Nanobody design against ribosomal protein bS6

An aspartate in a loop just past a helix marked the binding site on the target, bS6, a protein of the bacterial small ribosomal subunit. All structures and outcomes here were computed rather than measured, reflecting how a predictive model rated each variant's interface.

Target sequence: MALRPYETMIVFDTTVDAQSIQQALDRALETIRNHGGSPGALDRWGKRPLAYEIKKRKEGYYVVVEFAGESSTVDELDRILTLSDEVLRFKILRRHDRAPARVAAEA

Starting nanobody, numbered sequentially: QVQLQESGGGLVQAGGSLRLSCAASGNISSISSFGWYRQAPGKEREFVAAISRVGNTHYADSVKGRFTISRDNAKNTVYLQMNSLKPEDTAVYYCASRLEKYWGQGTQVTVSS

Backbone model:
């Protein structure tokens, strides 16, 4: 299957320490790599207000990850993020109007 | 540390329904995500369903449309409603938390033809 471009916005719980957030982010990236995908650009938006309170949290730590992948990549990423206690919410979107991201050539 | 206890397993005819429960106790002051897994004899343990700390869900393809995971935060309990059961669903069902760090003891589900 040809790889398709995706992005995921991940909102981390700011009451969790920075090391735990980084570990959760690394796990997401490794999940992408291990399930037929390739992470691309990573954009740390930082702390931002939530549109509404989630479990008494008024803010979250936002990261957007671009990646290339296939349906199995997205399925496993969704599962891992669902099971990640550090994550308040996330959304995985197929990117339209762009060429598929390419796997890193260094392999 | 977290303790997990499953219940609700049993023998049911194909096409029937069961509802499994997973009660969490111990150091659970924060809301946690949960997963259901199952293992049939001679097979590897497989993922069934997940529910996030905020109630979002994810299902294995083999159970989509038949199984529903839910949670009652007031009771610290997670449920797996299993409808339209098939003999292939026969397994020991396990609840897990903290990305599979904590596991329950399992509950047997047997689906007869």
């Amino acid at each position: 299957m040809a790889l398709r471009p995706y992005e995921t916005m991940i909102v981390f719980d700011t009451t969790v320490d920075a090391q735990s957030i980084q570990q959760a982010l690394d796990r997401a990236l490794e999940t992408i790599r291990n399930h037929g995908g390739s992470p691309g650009a990573l954009d740390r938006w930082g702390k931002r207000p939530l549109a509404y309170e989630i479990k008494k949290r008024k803010e979250g730590y936002y990261v957007v990850v671009e990646f290339a992948g296939e349906s199995s990549t997205v399925d496993e990423l969704d599962r891992i993020l669902t099971l990640s206690d550090e994550v308040l919410r996330f959304k995985i979107l197929r990117r339209h109007d762009r060429a598929p991201a390419r796997v890193a050539a260094e392999a | 540390q977290v303790q997990l206890q499953e219940s609700g397993g049993g023998l049911v005819q194909a096409g029937g329904s069961l509802r499994l429960s997973c009660a969490a106790s111990g150091n659970i002051s924060s809301i946690s995500s949960f997963g259901w897994y199952r293992q049939a004899p001679g097979k590897e343990r497989e993922f069934v369903a997940a529910i996030s700390r905020v109630g979002n869900t994810h299902y294995a393809d083999s159970v989509k449309g038949r199984f529903t995971i839910s949670r009652d935060n007031a009771k610290n309990t997670v449920y797996l409603q299993m409808n339209s059961l098939k003999p292939e669903d026969t397994a020991v069902y396990y609840c897990a938390s903290r990305l599979e760090k904590y596991w329950g003891q399992g509950t047997q589900v047997t689906v007869s033809s």

That aspartate, D85, initially took hydrogen bonds from the binder's S32, S33 and R53. Along the target helix, binder H58 met D75, D78, R79 and T82, while binder A50 and L99 rested against L83.

In round 1, swapping I51M and V54Q into CDR2 of the starting design impaired predicted binding. Binder residue 51 still only grazed target T82, while Q54 settled against target L88, which valine had merely brushed. These contacts did not explain the loss.

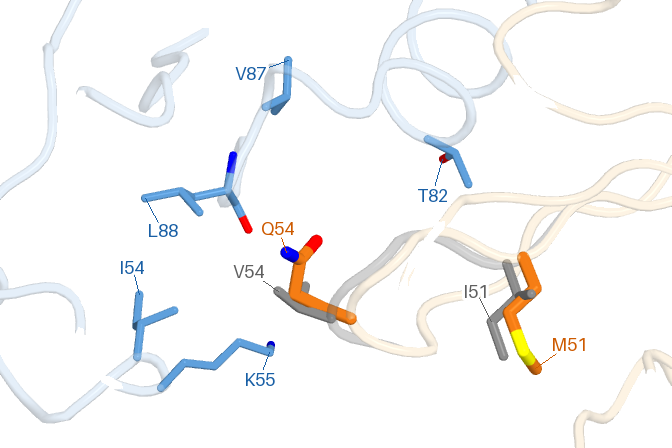
V54Q and I51M near target I54, T82 and L88, with old side chains gray, new ones orange and target residues blue. Only one of the repeated predictions is pictured each time, with dashes for its possible hydrogen bonds; the text counts only contacts that most of the models share.

Round 2's S32Y and H58D variant was predicted to bind far less strongly than the running best. It could not be placed reliably. The old side chains had hydrogen-bonded to target aspartates, and binder D58 may have been repelled by target D75 and D78.

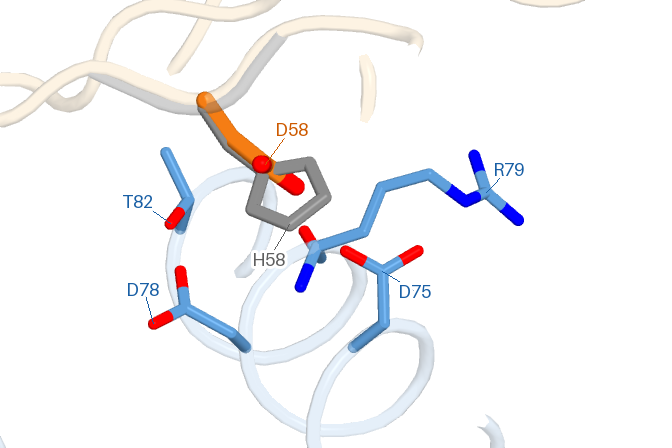
H58D laid onto the earlier pose, beside target D75, D78, R79 and T82.

Engineered into the running best in round 3, F34W and S52R greatly loosened modelled binding. Binder F34 had skimmed target L83, and binder S52 had rested on target T82. No dependable pose emerged, perhaps because the larger replacements lacked room.

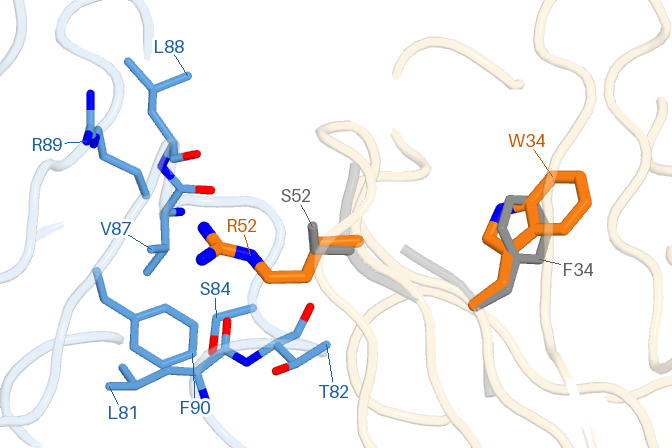
S52R and F34W laid onto the earlier pose, near target T82, V87 and L88.

Swapped in for round 4, I31R and S52G boosted predicted binding, and both were kept. In CDR1, I31 had lacked a steady partner, whereas R31 formed a salt bridge with target D13 and a hydrogen bond to target T15. G52 nearly lost touch with target T82, but binder S33 and A50 gained contacts there. The charge pairing, a closer fit or both may have helped.

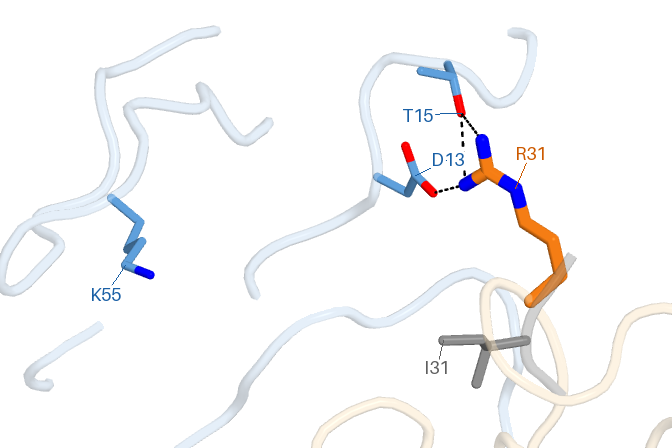
I31R with target D13, T15 and K55.

In round 5, the G52F and R98T variant was expected to bind much more weakly than the running best. Its placement was uncertain. Likely causes were crowding near target T82 and removal of the salt bridge from R98, in CDR3, to target D85.

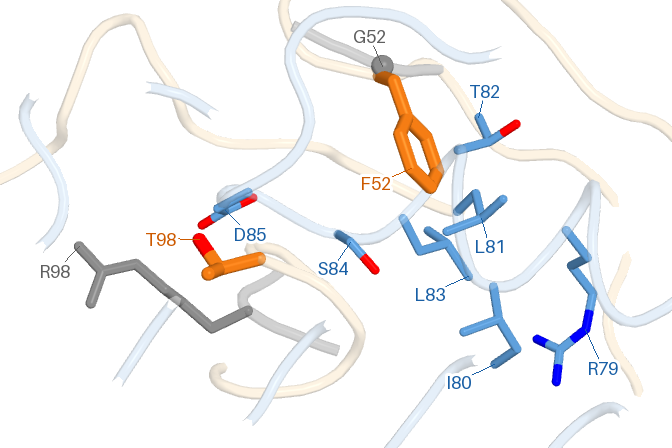
G52F and R98T laid onto the earlier pose, along target R79 to D85.

Built in for round 6, S33T and R98S tightened modelled binding and were carried forward. In CDR1, T33 kept serine's hydrogen bonds to target D85, moved another from the backbone of target T82 to that of L83, and added packing against target S84, plausibly through its extra methyl group. Binder S98 replaced the salt bridge to D85 with a hydrogen bond.

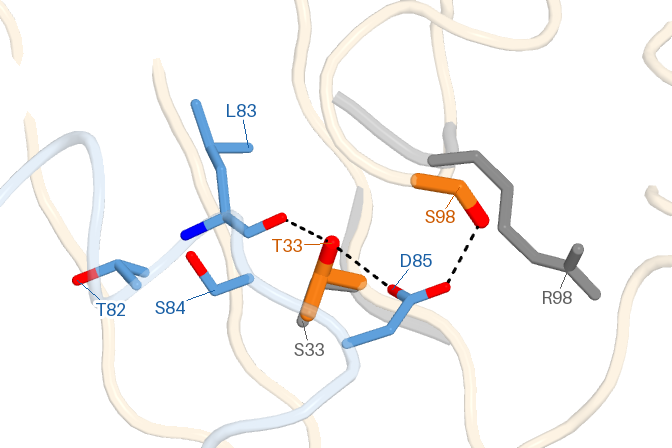
S33T and R98S with target T82, L83, S84 and D85.

Introduced in round 7, I51F and S98A impaired predicted binding. Binder F51 stayed marginal to target T82, while A98 lacked the hydroxyl that had bonded to target D85, a plausible cost. Binder R31 also lost its bond to target T15.

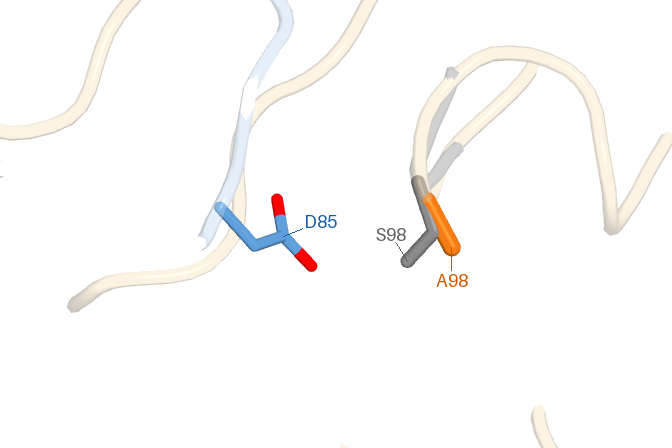
S98A beside target D85.

Round 8's G52H and N56S variant seemed, in the model, to bind far less strongly. Unlike glycine, H52 lay against target T82 and L88 and bonded to the backbone of V87, while residue 56 stayed peripheral. However, binder R31 lost its bond to target T15, and binder R53 its packing against target D85, suggesting that the bulk displaced neighbouring contacts.

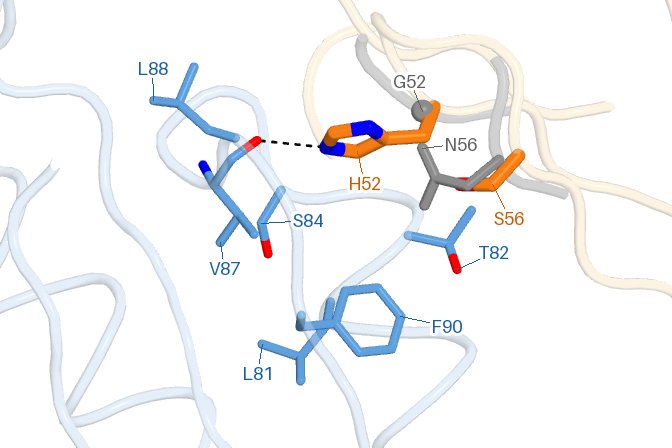
G52H and N56S near target T82, V87, L88 and F90.

Engineered in for round 9, S30R and L99W sharply loosened computed binding. Binder residue 30 had no stable partner either way. In CDR3, W99 kept leucine's contacts with target R27 and L83 and added I80, so the contacts alone gave no reason for the drop.

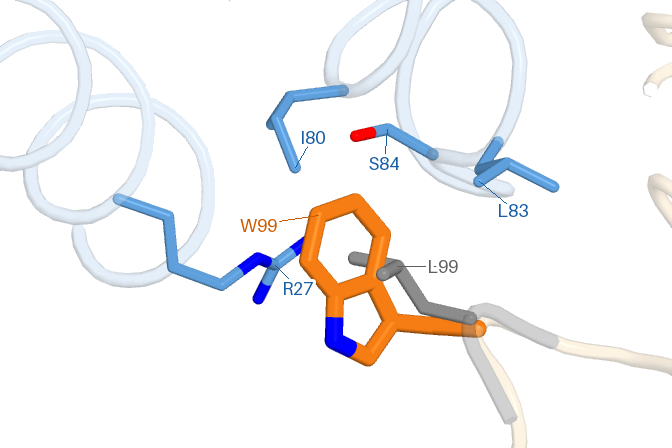
L99W with target R27, I80 and L83.

Swapping in G52I and N56D in round 10 severely impaired predicted binding. Both original residues had only brushed target T82, and the variant found no convincing pose. Branched isoleucine may have crowded the helix, or the added negative charge may have suited this acidic site poorly.

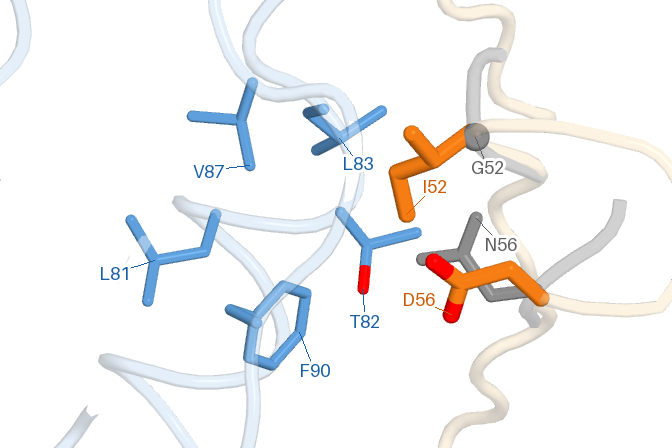
G52I and N56D laid onto the earlier pose, near target T82, V87 and F90.

In round 11, the G35S and I51M variant was predicted to bind much less strongly. These positions still only grazed target L83 and T82, respectively. Binder V54 gained packing, but binder R53 lost its packing against target D85 and approached the like-charged target R57, hinting at an unfavourable shift of CDR2.

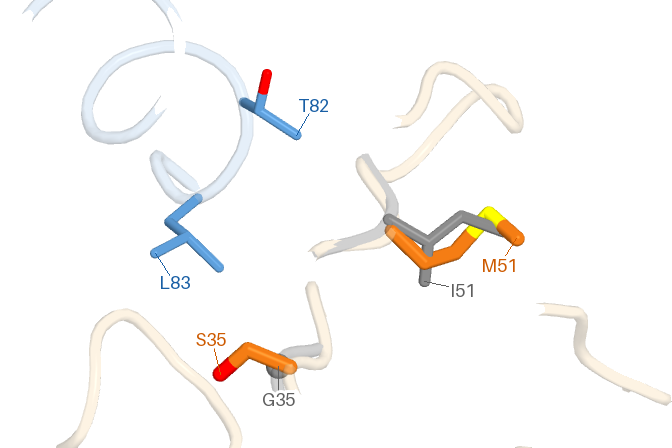
G35S and I51M with target T82 and L83.

Built in for round 12, I51V and R53K roughly preserved modelled binding but were not adopted. Binder residue 51 stayed peripheral. Lysine, also positive, retained arginine's salt bridge to target D13 and hydrogen bond to the D85 backbone, which may explain the tolerance, although binder R31 and H58 each lost a hydrogen bond.

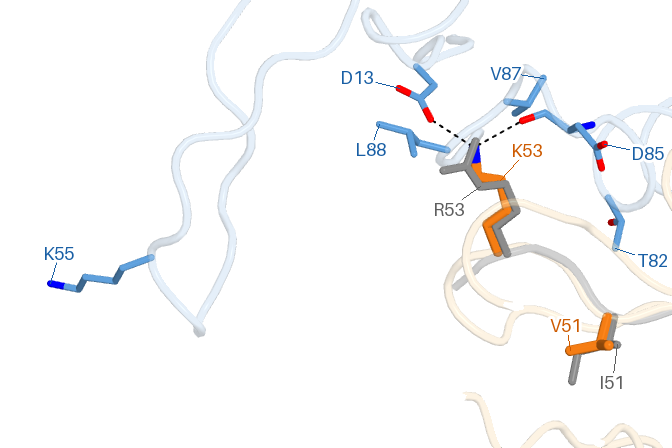
R53K and I51V near target D13, T82 and D85.

Introduced in round 13, R31Y and H58Q greatly impaired predicted binding. Y31 gave up the bond to target T15 and only skimmed target K56. Q58 bonded to the backbone of target D75 but lost histidine's bonds to the D75 and D78 side chains and its packing against D75 and T82. Either change could have been costly.

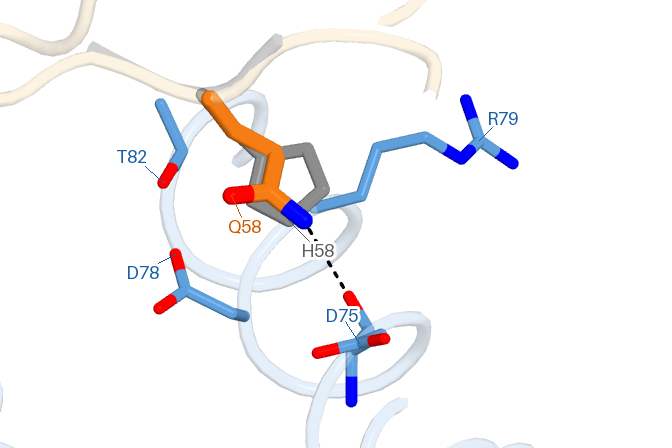
H58Q with target D75, D78, R79 and T82.

Round 14's N56Y and S98M variant was expected to bind far more weakly. Where asparagine had hardly reached, Y56 bonded to target D78 and lay against T82 and F90. Binder M98, however, lost serine's bond to target D85, which may have outweighed those additions.

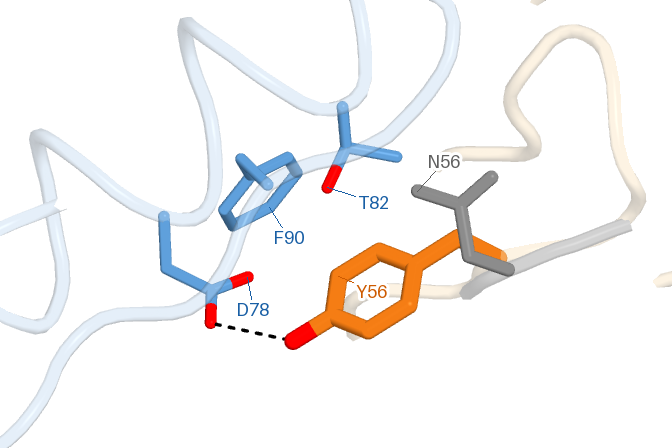
N56Y with target D78, T82 and F90.

Engineered in for round 15, R31Y and H58W markedly loosened computed binding. No trustworthy pose resulted. The arginine that had bonded to target T15 was gone, and tryptophan was perhaps too large for histidine's place on the target helix.

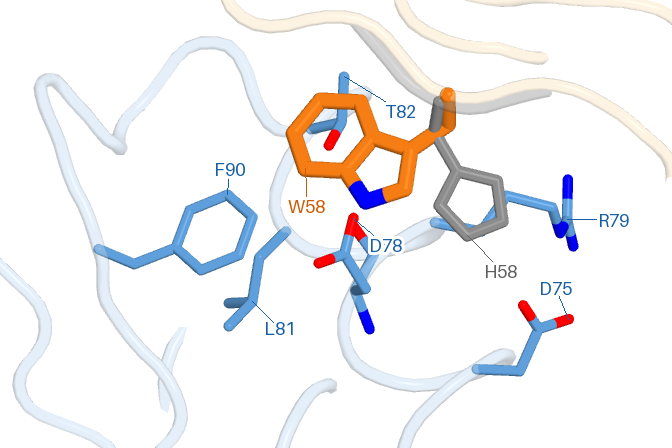
H58W laid onto the earlier pose, beside target D75, D78, R79 and T82.

Swapped in for round 16, R53Y and S98D severely impaired predicted binding. The binder could not be positioned with confidence. Tyrosine could not replace the salt bridge to target D13, and an aspartate at binder position 98 would probably repel target D85, serine's former partner.

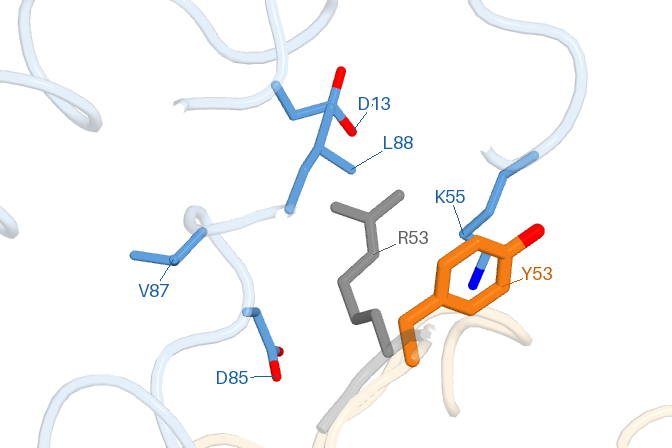
R53Y laid onto the earlier pose, near target D13 and D85.

In round 17, the S30R and S32A variant was predicted to bind about as strongly as the running best, which stayed unchanged. Binder residue 30 remained unengaged, and residue 32, by now only brushing target D85, did the same as alanine. Tolerance of S30R here pointed to L99W as the likelier problem in round 9.

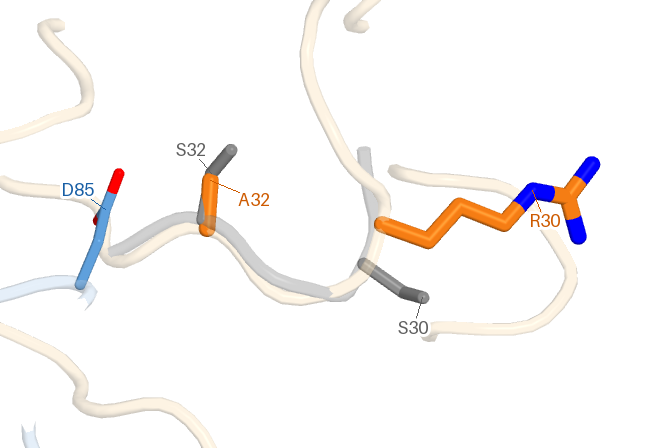
S32A and S30R with target D85.

Built in for round 18, T33V and V54Y loosened modelled binding. V33 kept its packing and its backbone bond to target D85 but, lacking a hydroxyl, lost threonine's side-chain bonds to target L83 and D85. Binder Y54 gained packing against target L88 and R89, apparently without compensating.

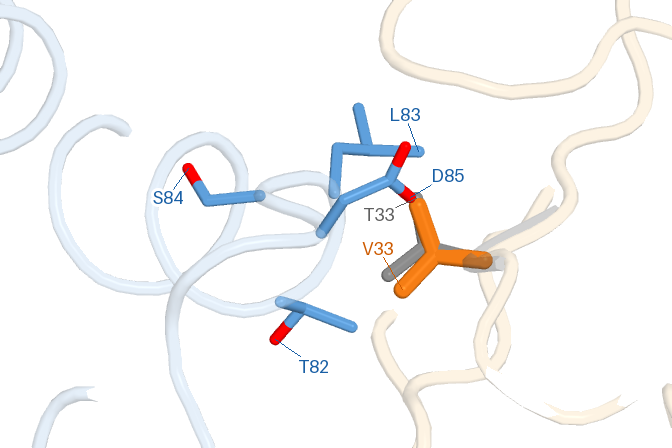
T33V with target T82, L83, S84 and D85.

The best design overall came from round 6 and carried I31R, S33T, S52G and R98S. It had a confidently modelled interface and far better predicted binding than the start.

Final sequence: QVQLQESGGGLVQAGGSLRLSCAASGNISSRSTFGWYRQAPGKEREFVAAIGRVGNTHYADSVKGRFTISRDNAKNTVYLQMNSLKPEDTAVYYCASSLEKYWGQGTQVTVSS

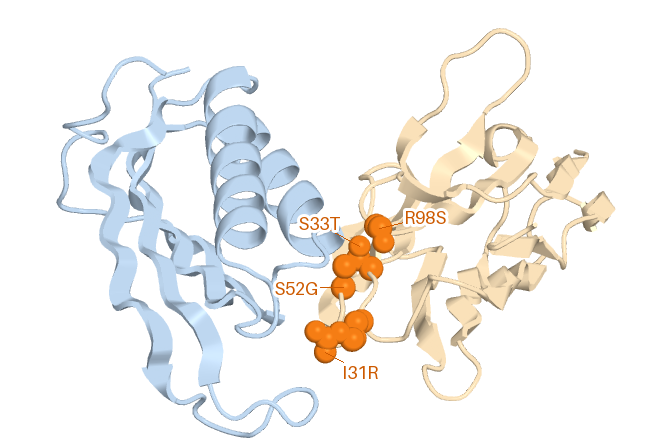
The final complex, with the target pale blue, the binder pale orange and side chains that differ from the start as orange spheres.

Because changes came in pairs, preferences at single positions remained inferences. The predictions favoured small hydroxyl side chains at binder positions 33 and 98 to bond with target D85, a positive residue at binder position 53 for target D13, and binder R31 near target T15. Along the helix, they favoured binder H58 against target D75 and D78, and binder L99 against target R27 and L83. Binder F47 and A50, never varied, supplied further nonpolar packing.

The predictions also favoured glycine at binder position 52, facing target T82, as every variant with a bulky residue there fared far worse. Other things to avoid were new acidic side chains facing the target's aspartates, loss of the hydroxyls around target D85, and large aromatic replacements, even where they added contacts.